# Side-chain choices in a minibinder against a nuclear transport factor 2 family protein

A β-sheet face that mixes hydrophobic and charged side chains poses a chemical problem: a binder must cover the nonpolar surface while leaving each charge with water or a suitable partner. The target here, a bacterial nuclear transport factor 2 family protein, presents such a face to helices 2 and 3 of a 68-residue minibinder. All structures and binding outcomes below come from computation rather than measurement.

Target sequence: MDIEAFMKGYQAAWQERDDQRFCALFAADGAYHNTPFAVQKGHEQLAQYWQRVKLQEDVKVTYEILARAPRSGIAHWHTTYQVASEELFKIWAASTGTHLLQRQPGDPLPRLVLDGALRAEFDDAGLCRECWIWWHSQVASA

Starting binder sequence: SVDVEKDTEEEVRKEIRYLAKGDEHIVEIFMDNYKKVKESHKKDKEAGRKTAAFLFSILEFMKEIESQ

Co-folded model of the target and the binder:
């Protein structure tokens, strides 16, 4: 698997909210560095992390390959999704250090826009051993 | 290296352009992300520095693999 195939699978795993499809991209001990502060290592932790994705609705992912090498690559990605629960909203706010000062429980939940980059490295079997993502999120314009 | 608190937007753009080997498309992608990092982390300077450093580590790695 190269960076192009990885990004196609990453897009599908996110849009379909399929944790097993996400895990299948990775080696058994593969690591997903979802922020500079946190890493999920191995399929159990990867699947657990992807449970937050299952709280998202109307997920749309696009991407562009920025650099290619035989066992690595860099991509730019862009995702939008609808926050579908107060639980997901709290996870997002905590993950970004964001406080939506005007929002109260029961107010309409926002649609989010995420923009990021990733670096992926692959093993001899073509599975991802390490993926680092960087991203920023904001509330979508109306 | 880039200092999130002291460098101007133009100084940051020059560094990103250097790492991107003059590819203006990549420059605009990373400048946009850098500006969002600064805005999102205005009140948490340590998180802002760490996130920006992570962004630049991706650019530095991109420069390395494109030389293969």
């Amino acid at each position: 698997m190269d960076i192009e195939a990885f990004m196609k699978g990453y897009q599908a795993a996110w849009q379909e909210r399929d944790d097993q499809r996400f895990c299948a991209l990775f080696a058994a001990d593969g690591a997903y560095h979802n922020t500079p502060f946190a890493v999920q290592k191995g399929h159990e932790q990867l699947a657990q992390y992807w449970q937050r994705v299952k709280l998202q609705e109307d997920v749309k992912v696009t991407y562009e390959i920025l650099a290619r090498a035989p066992r690595s690559g860099i991509a730019h990605w862009h995702t939008t999704y609808q926050v579908a629960s107060e639980e997901l909203f709290k996870i997002w706010a905590a993950s970004t250090g964001t406080h939506l000062l005007q929002r109260q429980p029961g107010d309409p939940l926002p649609r989010l826009v995420l923009d990021g980059a990733l670096r992926a490295e692959f093993d001899d079997a073509g599975l991802c051993r390490e993926c680092w993502i960087w991203w920023h999120s904001q509330v979508a314009s109306a | 290296s880039v200092d999130v608190e002291k460098d101007t937007e133009e100084e940051v753009r020059k560094e990103i352009r250097y790492l991107a080997k003059g590819d203006e498309h990549i420059v605009e992608i990373f400048m946009d992300n850098y500006k969002k990092v600064k805005e999102s982390h205005k009140k948490d300077k340590e998180a802002g520095r760490k996130t920006a450093a992570f962004l630049f580590s991706i650019l530095e790695f991109m420069k390395e693999i494109e030389s293969q």

The target's strands carry nonpolar L66, I74, A117, W132 and W134 alongside charged E64, D115, R119 and E121, and a loop adds P36 and F37. Each trial mutates the running best, initially the starting binder, and is compared with it. Mutations are carried forward only where stated.

## Helix 3 across the sheet

Trial 1 combines F54->L, M62->R and E66->D. Binder F54 rests on target P36, W132, I133 and W134, binder M62 lies against target A67 and I74, and binder E66 grazes target L66 and A67. Swapping in these residues is predicted to leave a weaker binder. No reliable bound arrangement emerges, so contacts cannot show which mutation is responsible.

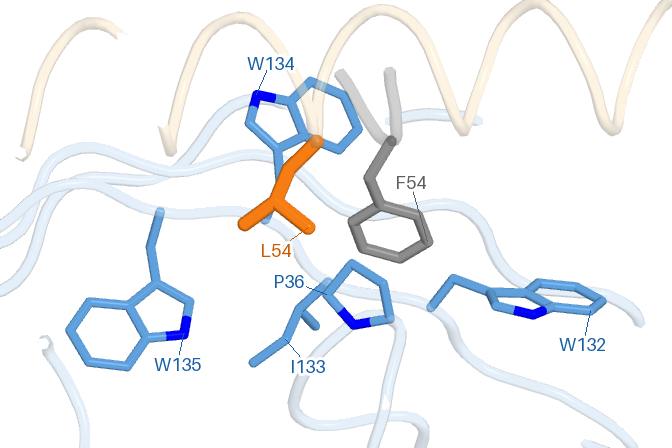
F54->L beside target P36, W132, I133 and W134, with the old side chain gray, the new one orange and target residues blue. Only one of the repeated predictions is pictured each time, with dashes for its possible hydrogen bonds; only those that persist from model to model count as bonds in the text.

Trial 2 introduces F54->K, F61->D and E66->W. It revisits binder positions 54 and 66 and replaces the ring at 61, which lies on target S72, I74 and R119. According to the prediction, the variant is worse at holding the target. Its placement is uncertain, although trading aromatic surface for charges plausibly contributes.

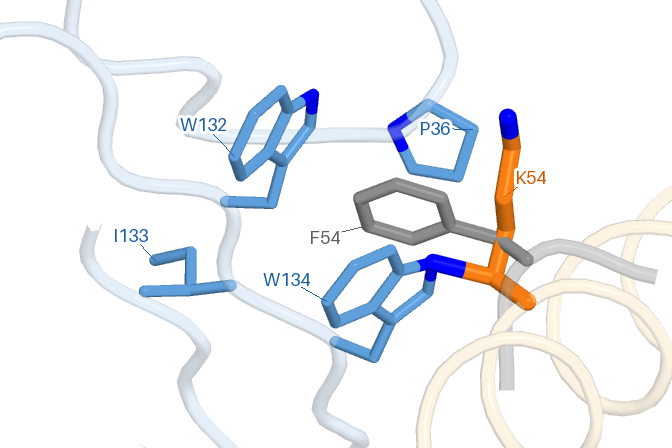
F54->K beside target P36, W132, I133 and W134.

## Helix 2 and the strands beneath it

Trial 3 makes N33->M, replacing an asparagine that hydrogen-bonds to target D115 and touches target W134. For predicted binding, the mutation is highly beneficial. Methionine gives up the hydrogen bond but spreads across target H76, G116, A117 and W134, while binder I26 gains target L66 and binder F54 gains target H33 and T35. Burying a flexible, nonpolar chain probably outweighs the lost bond and the contacts shed by binder T51 and I58. N33->M is carried forward.

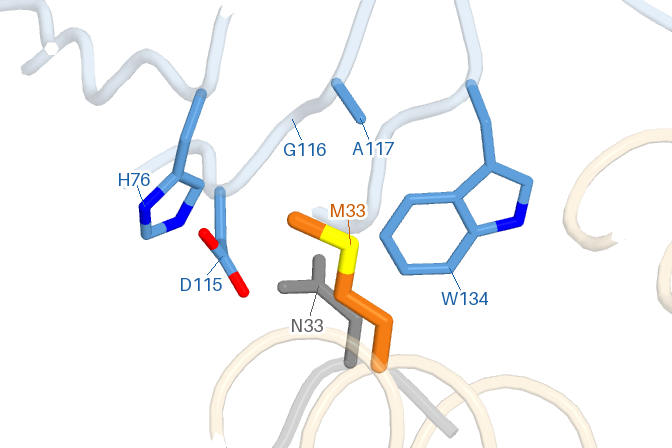
N33->M among target H76, D115, G116, A117 and W134.

Trial 4 tests H25->N, where the histidine both hydrogen-bonds to target E64 and lies against it. The modelled complex appears less stable than the running best. Asparagine preserves the hydrogen bond without the packing, which suggests that the ring's surface matters as well as its polarity.

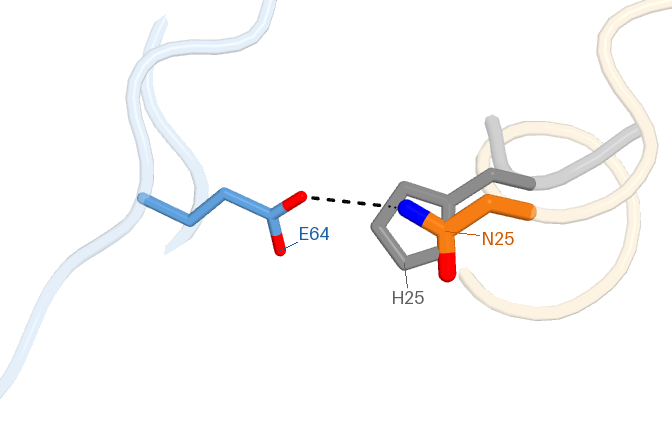
H25->N next to target E64.

Trial 5 makes M33->S at the methionine covering target H76, G116, A117 and W134. The predicted effect on binding is strongly negative, and the binder cannot be placed with confidence. Serine is probably too short to supply either methionine's packing or asparagine's reach to target D115.

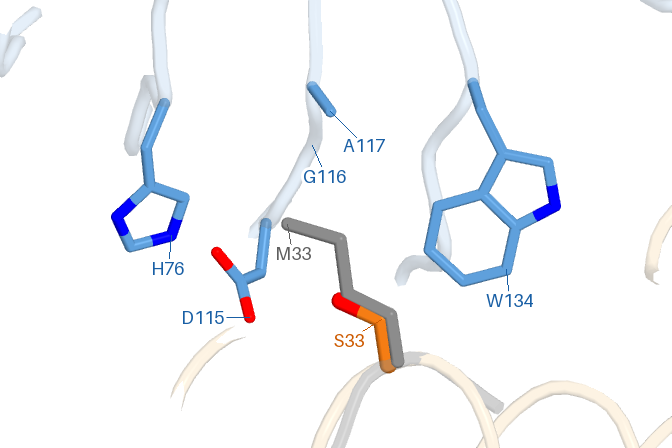
M33->S with target H76, D115, G116, A117 and W134.

Trial 6 replaces the same methionine through M33->H. The swap is expected to leave about as good a binder. Histidine hydrogen-bonds to the side chain and backbone of target D115 and contacts target W134 and H136, while binder D32 gains a hydrogen bond to target H136. These polar interactions appear to compensate for methionine's nonpolar coverage. The running best keeps M33.

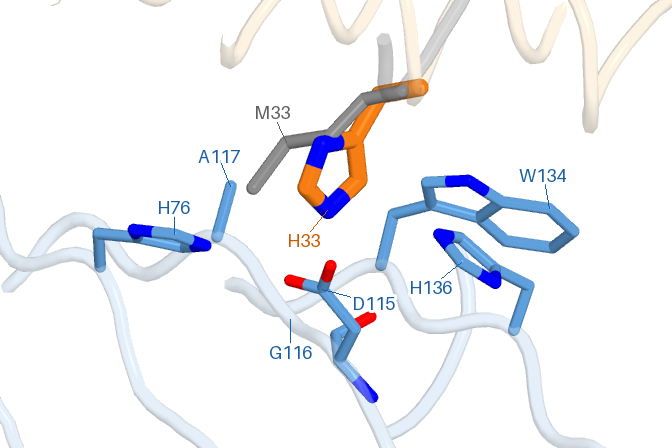
M33->H with target H76, D115, A117, W134 and H136.

## Both helices, from the target loop to the sheet

Trial 7 combines I26->W and F30->D in helix 2 with K50->Q in helix 3. Binder I26 contacts target L66, binder F30 brushes target L66 and A117, and binder K50 leans on target F37. The prediction makes this variant far worse at holding the target, with no dependable bound structure. Crowding by tryptophan or an aspartate near nonpolar surface could be responsible, but the trial does not separate the mutations.

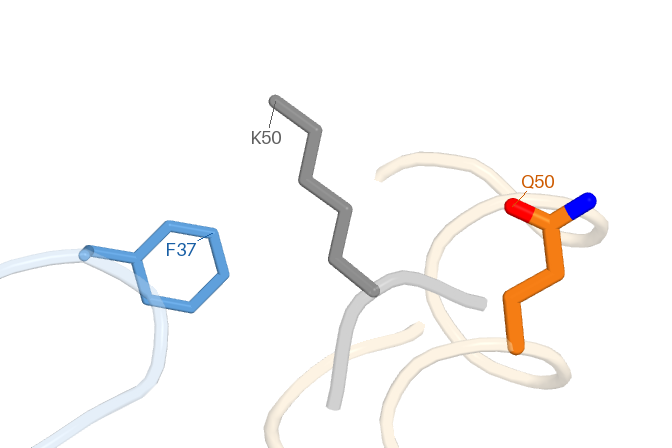
K50->Q near target F37, with the variant superimposed on the earlier design's pose.

Trial 8 makes F54->S alone. The phenylalanine spans target H33, T35, P36, W132, I133 and W134, where loop and sheet meet. For predicted binding, the mutation is very harmful, and the binder's position becomes uncertain. A small hydroxyl side chain presumably leaves this broad patch uncovered, pointing to the ring as an anchor.

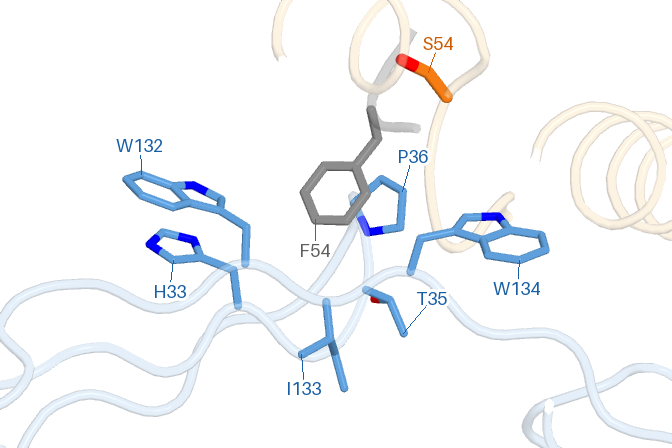
F54->S superimposed on the earlier design's pose, near target H33, T35, P36, W132, I133 and W134.

## Helix 3 and its nonpolar and charged neighbours

Trial 9 introduces F61->R, where the ring lies over target S72, G73, I74 and R119. The computed complex appears much more stable than the running best. Arginine still contacts target I74 and R119, and adds a hydrogen bond to target S72 and a salt bridge to target E121. Its aliphatic stem likely substitutes for the ring, while its tip gains enough to offset the nearby positive charge of target R119. F61->R is carried forward.

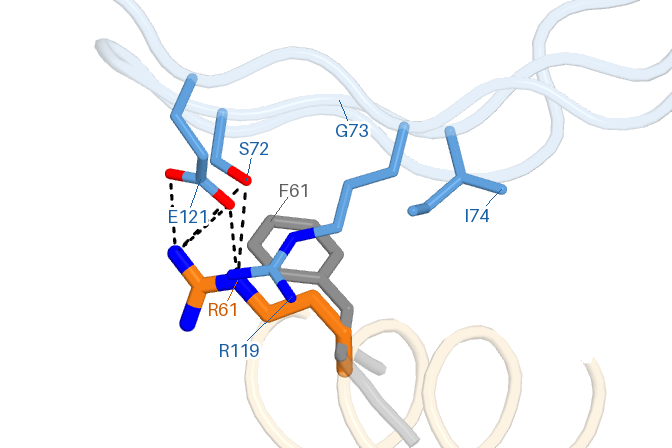
F61->R among target S72, G73, I74, R119 and E121.

Trial 10 makes I58->R one helical turn away, at an isoleucine resting on target I74. The predicted effect is strongly negative, and no convincing complex is obtained. This position probably lies too deep in the interface for a long side chain whose charge needs water or an acidic partner.

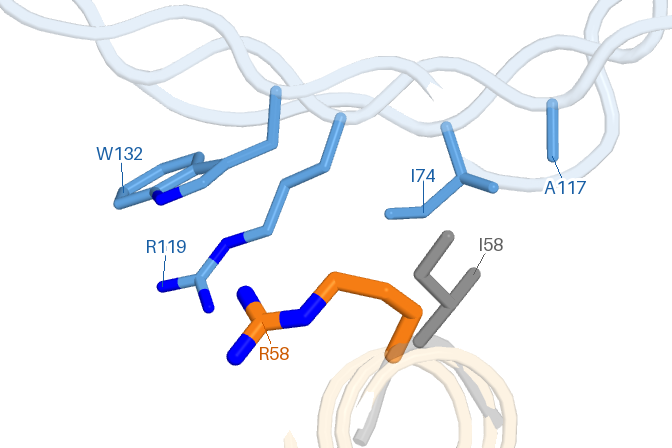
I58->R superimposed on the earlier design's pose, near target I74, A117, R119 and W132.

Trial 11 reverses a charge with E66->K, at a glutamate that has no persistent target contact. The swap is predicted to leave binding about equally strong. Lysine hydrogen-bonds to the backbone of target L66 and touches target A67, while binder I26 loses target L66. Such peripheral contacts may be too exposed to add much, and the running best is unchanged.

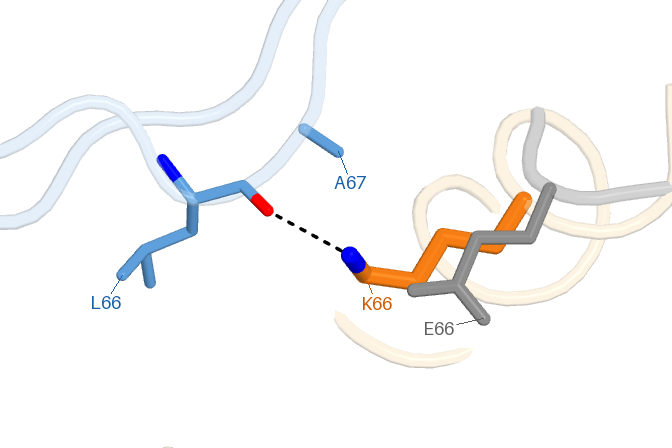
E66->K beside target L66 and A67.

Trial 12 combines T51->H, M62->V and E66->K. Binder T51 touches target W134, binder M62 covers target L66 and A67, and binder E66 has no regular partner. According to the prediction, the set makes the binder better at holding the target. Histidine reaches target P36 and F37 and hydrogen-bonds to target W134, valine sits on target A67 and I74, and lysine only skims target L66. Because E66->K alone is neutral, the gain plausibly involves histidine bridging loop and sheet or the fit of valine, though neither is isolated. All three mutations are carried forward.

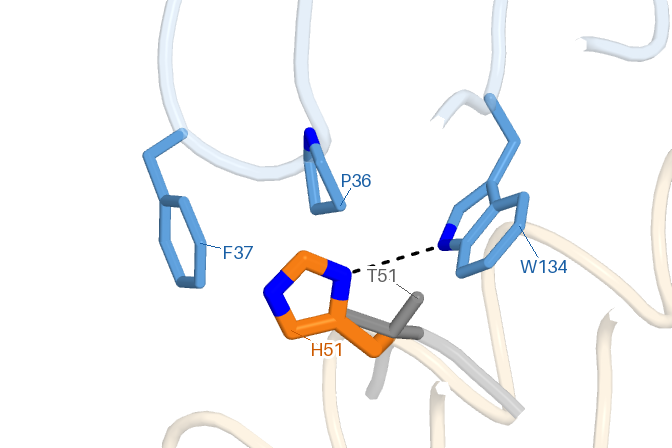
T51->H with target P36, F37 and W134.

Trial 13 makes R61->L, replacing the arginine that bonds to target S72 and E121 and lies along target I74 and R119. For predicted binding, this is harmful. Leucine covers target S72, G73, I74 and R119, but its packing apparently cannot replace the hydrogen bond and salt bridge.

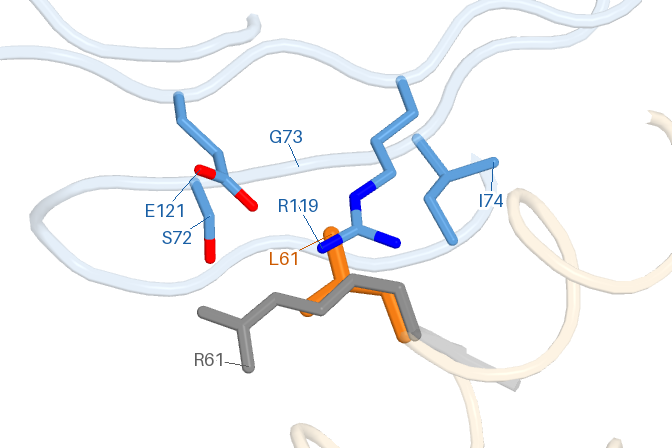
R61->L among target S72, G73, I74, R119 and E121.

Trial 14 exchanges the same arginine for an unbranched chain with R61->M. The modelled complex appears less stable than the running best. Methionine touches target S72, I74, R119 and even E121, which implies that reaching the glutamate is insufficient without a complementary charge.

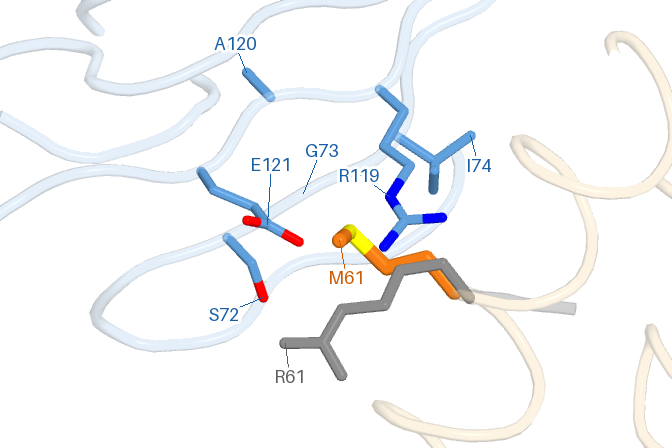
R61->M among target S72, I74, R119, A120 and E121.

## The target's tryptophans and adjoining strands

Trial 15 tests L55->F at a leucine lying against target W134. The computed effect on binding is negative. Phenylalanine meets the same tryptophan, while contacts shift elsewhere: binder F30 gains target L66 as binder I29 loses it. The larger ring may disturb the seating of the helices, but the contacts offer no clear explanation.

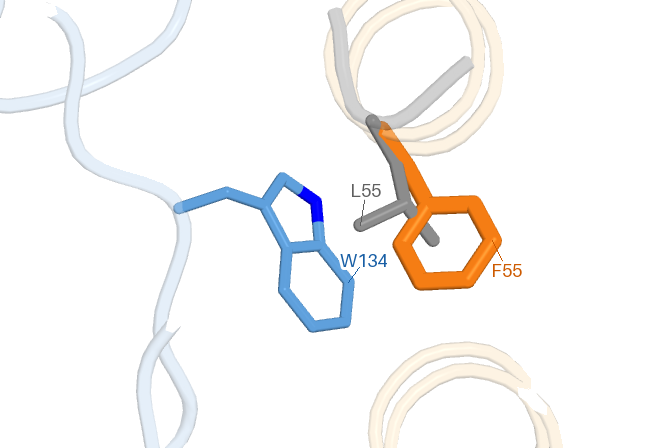
L55->F against target W134.

Trial 16 combines G22->E, F54->V and I58->M. Binder G22 lies in a loop without lasting target contact, binder F54 spans the patch around target P36 and W134, and binder I58 contacts target I74, A117, R119 and W132. These swaps are expected to leave a roughly equivalent binder. Glutamate finds no partner and valine retains only target P36, whereas methionine keeps the isoleucine's contacts and adds target L118 and I133. The longer chain may fill some of the space the ring vacates, though this compensation is not tested separately. None of the mutations is retained.

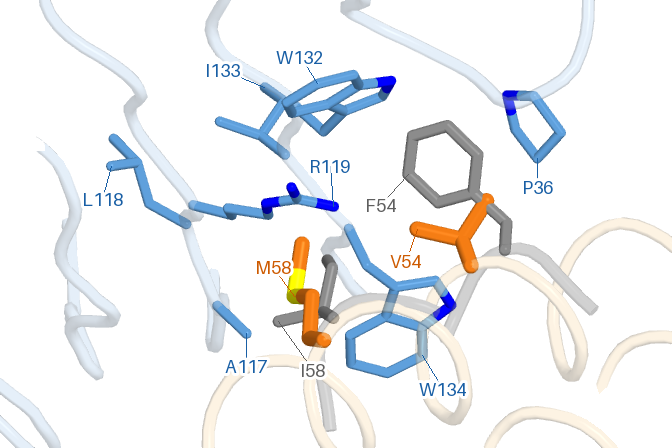
I58->M and F54->V with target P36, A117, L118, R119, W132, I133 and W134.

Trial 17 restores the starting residue with R61->F, in place of the arginine bonded to target S72 and E121. The prediction makes the binder worse at holding the target. The ring now contacts only target R119, supporting the inference that arginine's polar interactions give it the advantage.

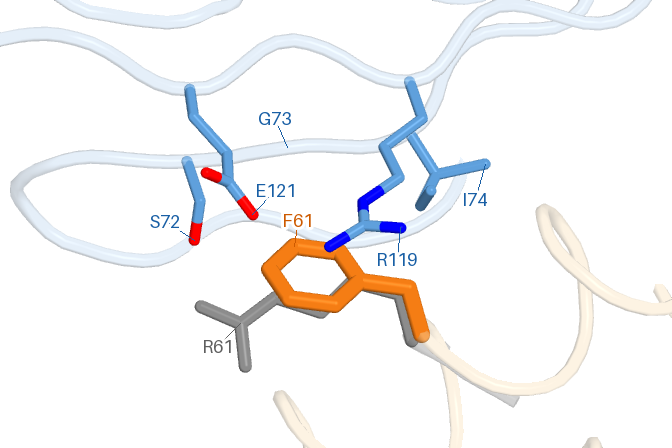
R61->F with target S72, G73, I74, R119 and E121.

Trial 18 joins K36->N and V37->Y in helix 2 with R61->H. Binder K36 contacts target W134 and H136, binder V37 contacts target W134, and binder R61 links target S72 and E121. For predicted binding, the combination is very harmful. Asparagine keeps only target H136, tyrosine stays on target W134, and histidine retains the hydrogen bond to target S72 without the salt bridge. Lost charge pairing and altered packing around the tryptophan may both contribute.

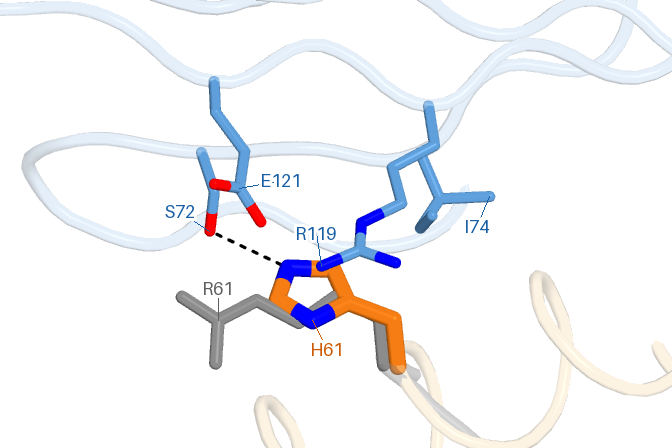
R61->H with target S72, I74, R119 and E121.

Trial 19 combines H51->M, I58->V and Q68->W. Binder H51 touches target P36 and F37 and hydrogen-bonds to target W134, binder I58 covers target I74, A117, R119 and W132, and binder Q68 just reaches target A69. The modelled complex appears far less stable than the running best. Methionine keeps histidine's neighbours without the hydrogen bond, valine reaches only target I74, and tryptophan makes no sustained contact. Thinner packing and the missing bond are likely causes, although their shares are unknown.

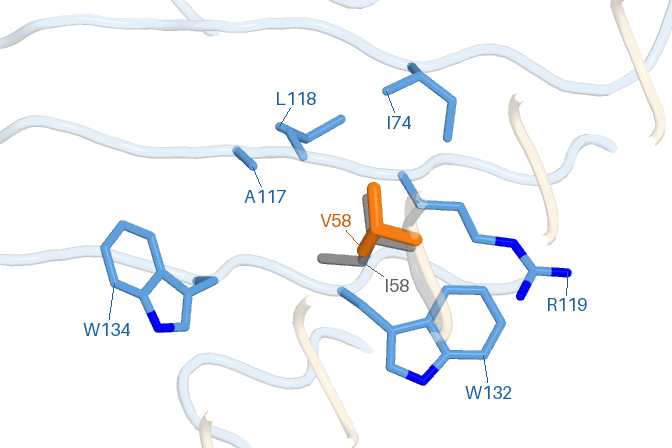
I58->V with target I74, A117, L118, R119, W132 and W134.

## The interface as a whole

The overall best is the design from trial 12, carrying N33->M, T51->H, F61->R, M62->V and E66->K. It is predicted to bind far better than the starting design, and its interface is modelled with confidence.

Its sequence is: SVDVEKDTEEEVRKEIRYLAKGDEHIVEIFMDMYKKVKESHKKDKEAGRKHAAFLFSILERVKEIKSQ

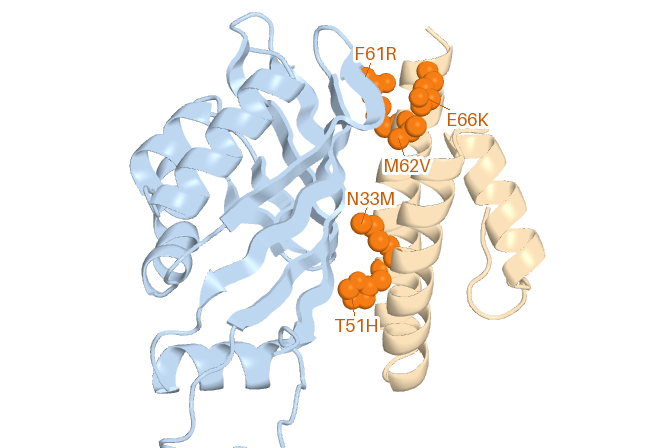
The whole final complex, with the target pale blue, the binder pale orange and side chains that differ from the start as orange spheres.

The predictions favor a well-filled nonpolar centre, built from binder M33, F54 and I58 over the surface around target A117, W132 and W134. Binder position 33 needs reach, supplied by methionine or by a histidine that bonds to target D115. Binder positions 54 and 58 appear to need enough hydrophobic bulk between them, with valine and methionine a possible alternative to phenylalanine and isoleucine.

Around that centre, the predictions favor side chains that both pack and make polar bonds. The clearest is binder R61, facing target S72 and E121. Binder H25 plays a similar part at target E64, as may binder H51 at target W134, although its support comes only from combined mutations. The choices to avoid in the binder are serine at 33 or 54, arginine at 58, phenylalanine at 55, asparagine at 25 and purely nonpolar side chains at 61.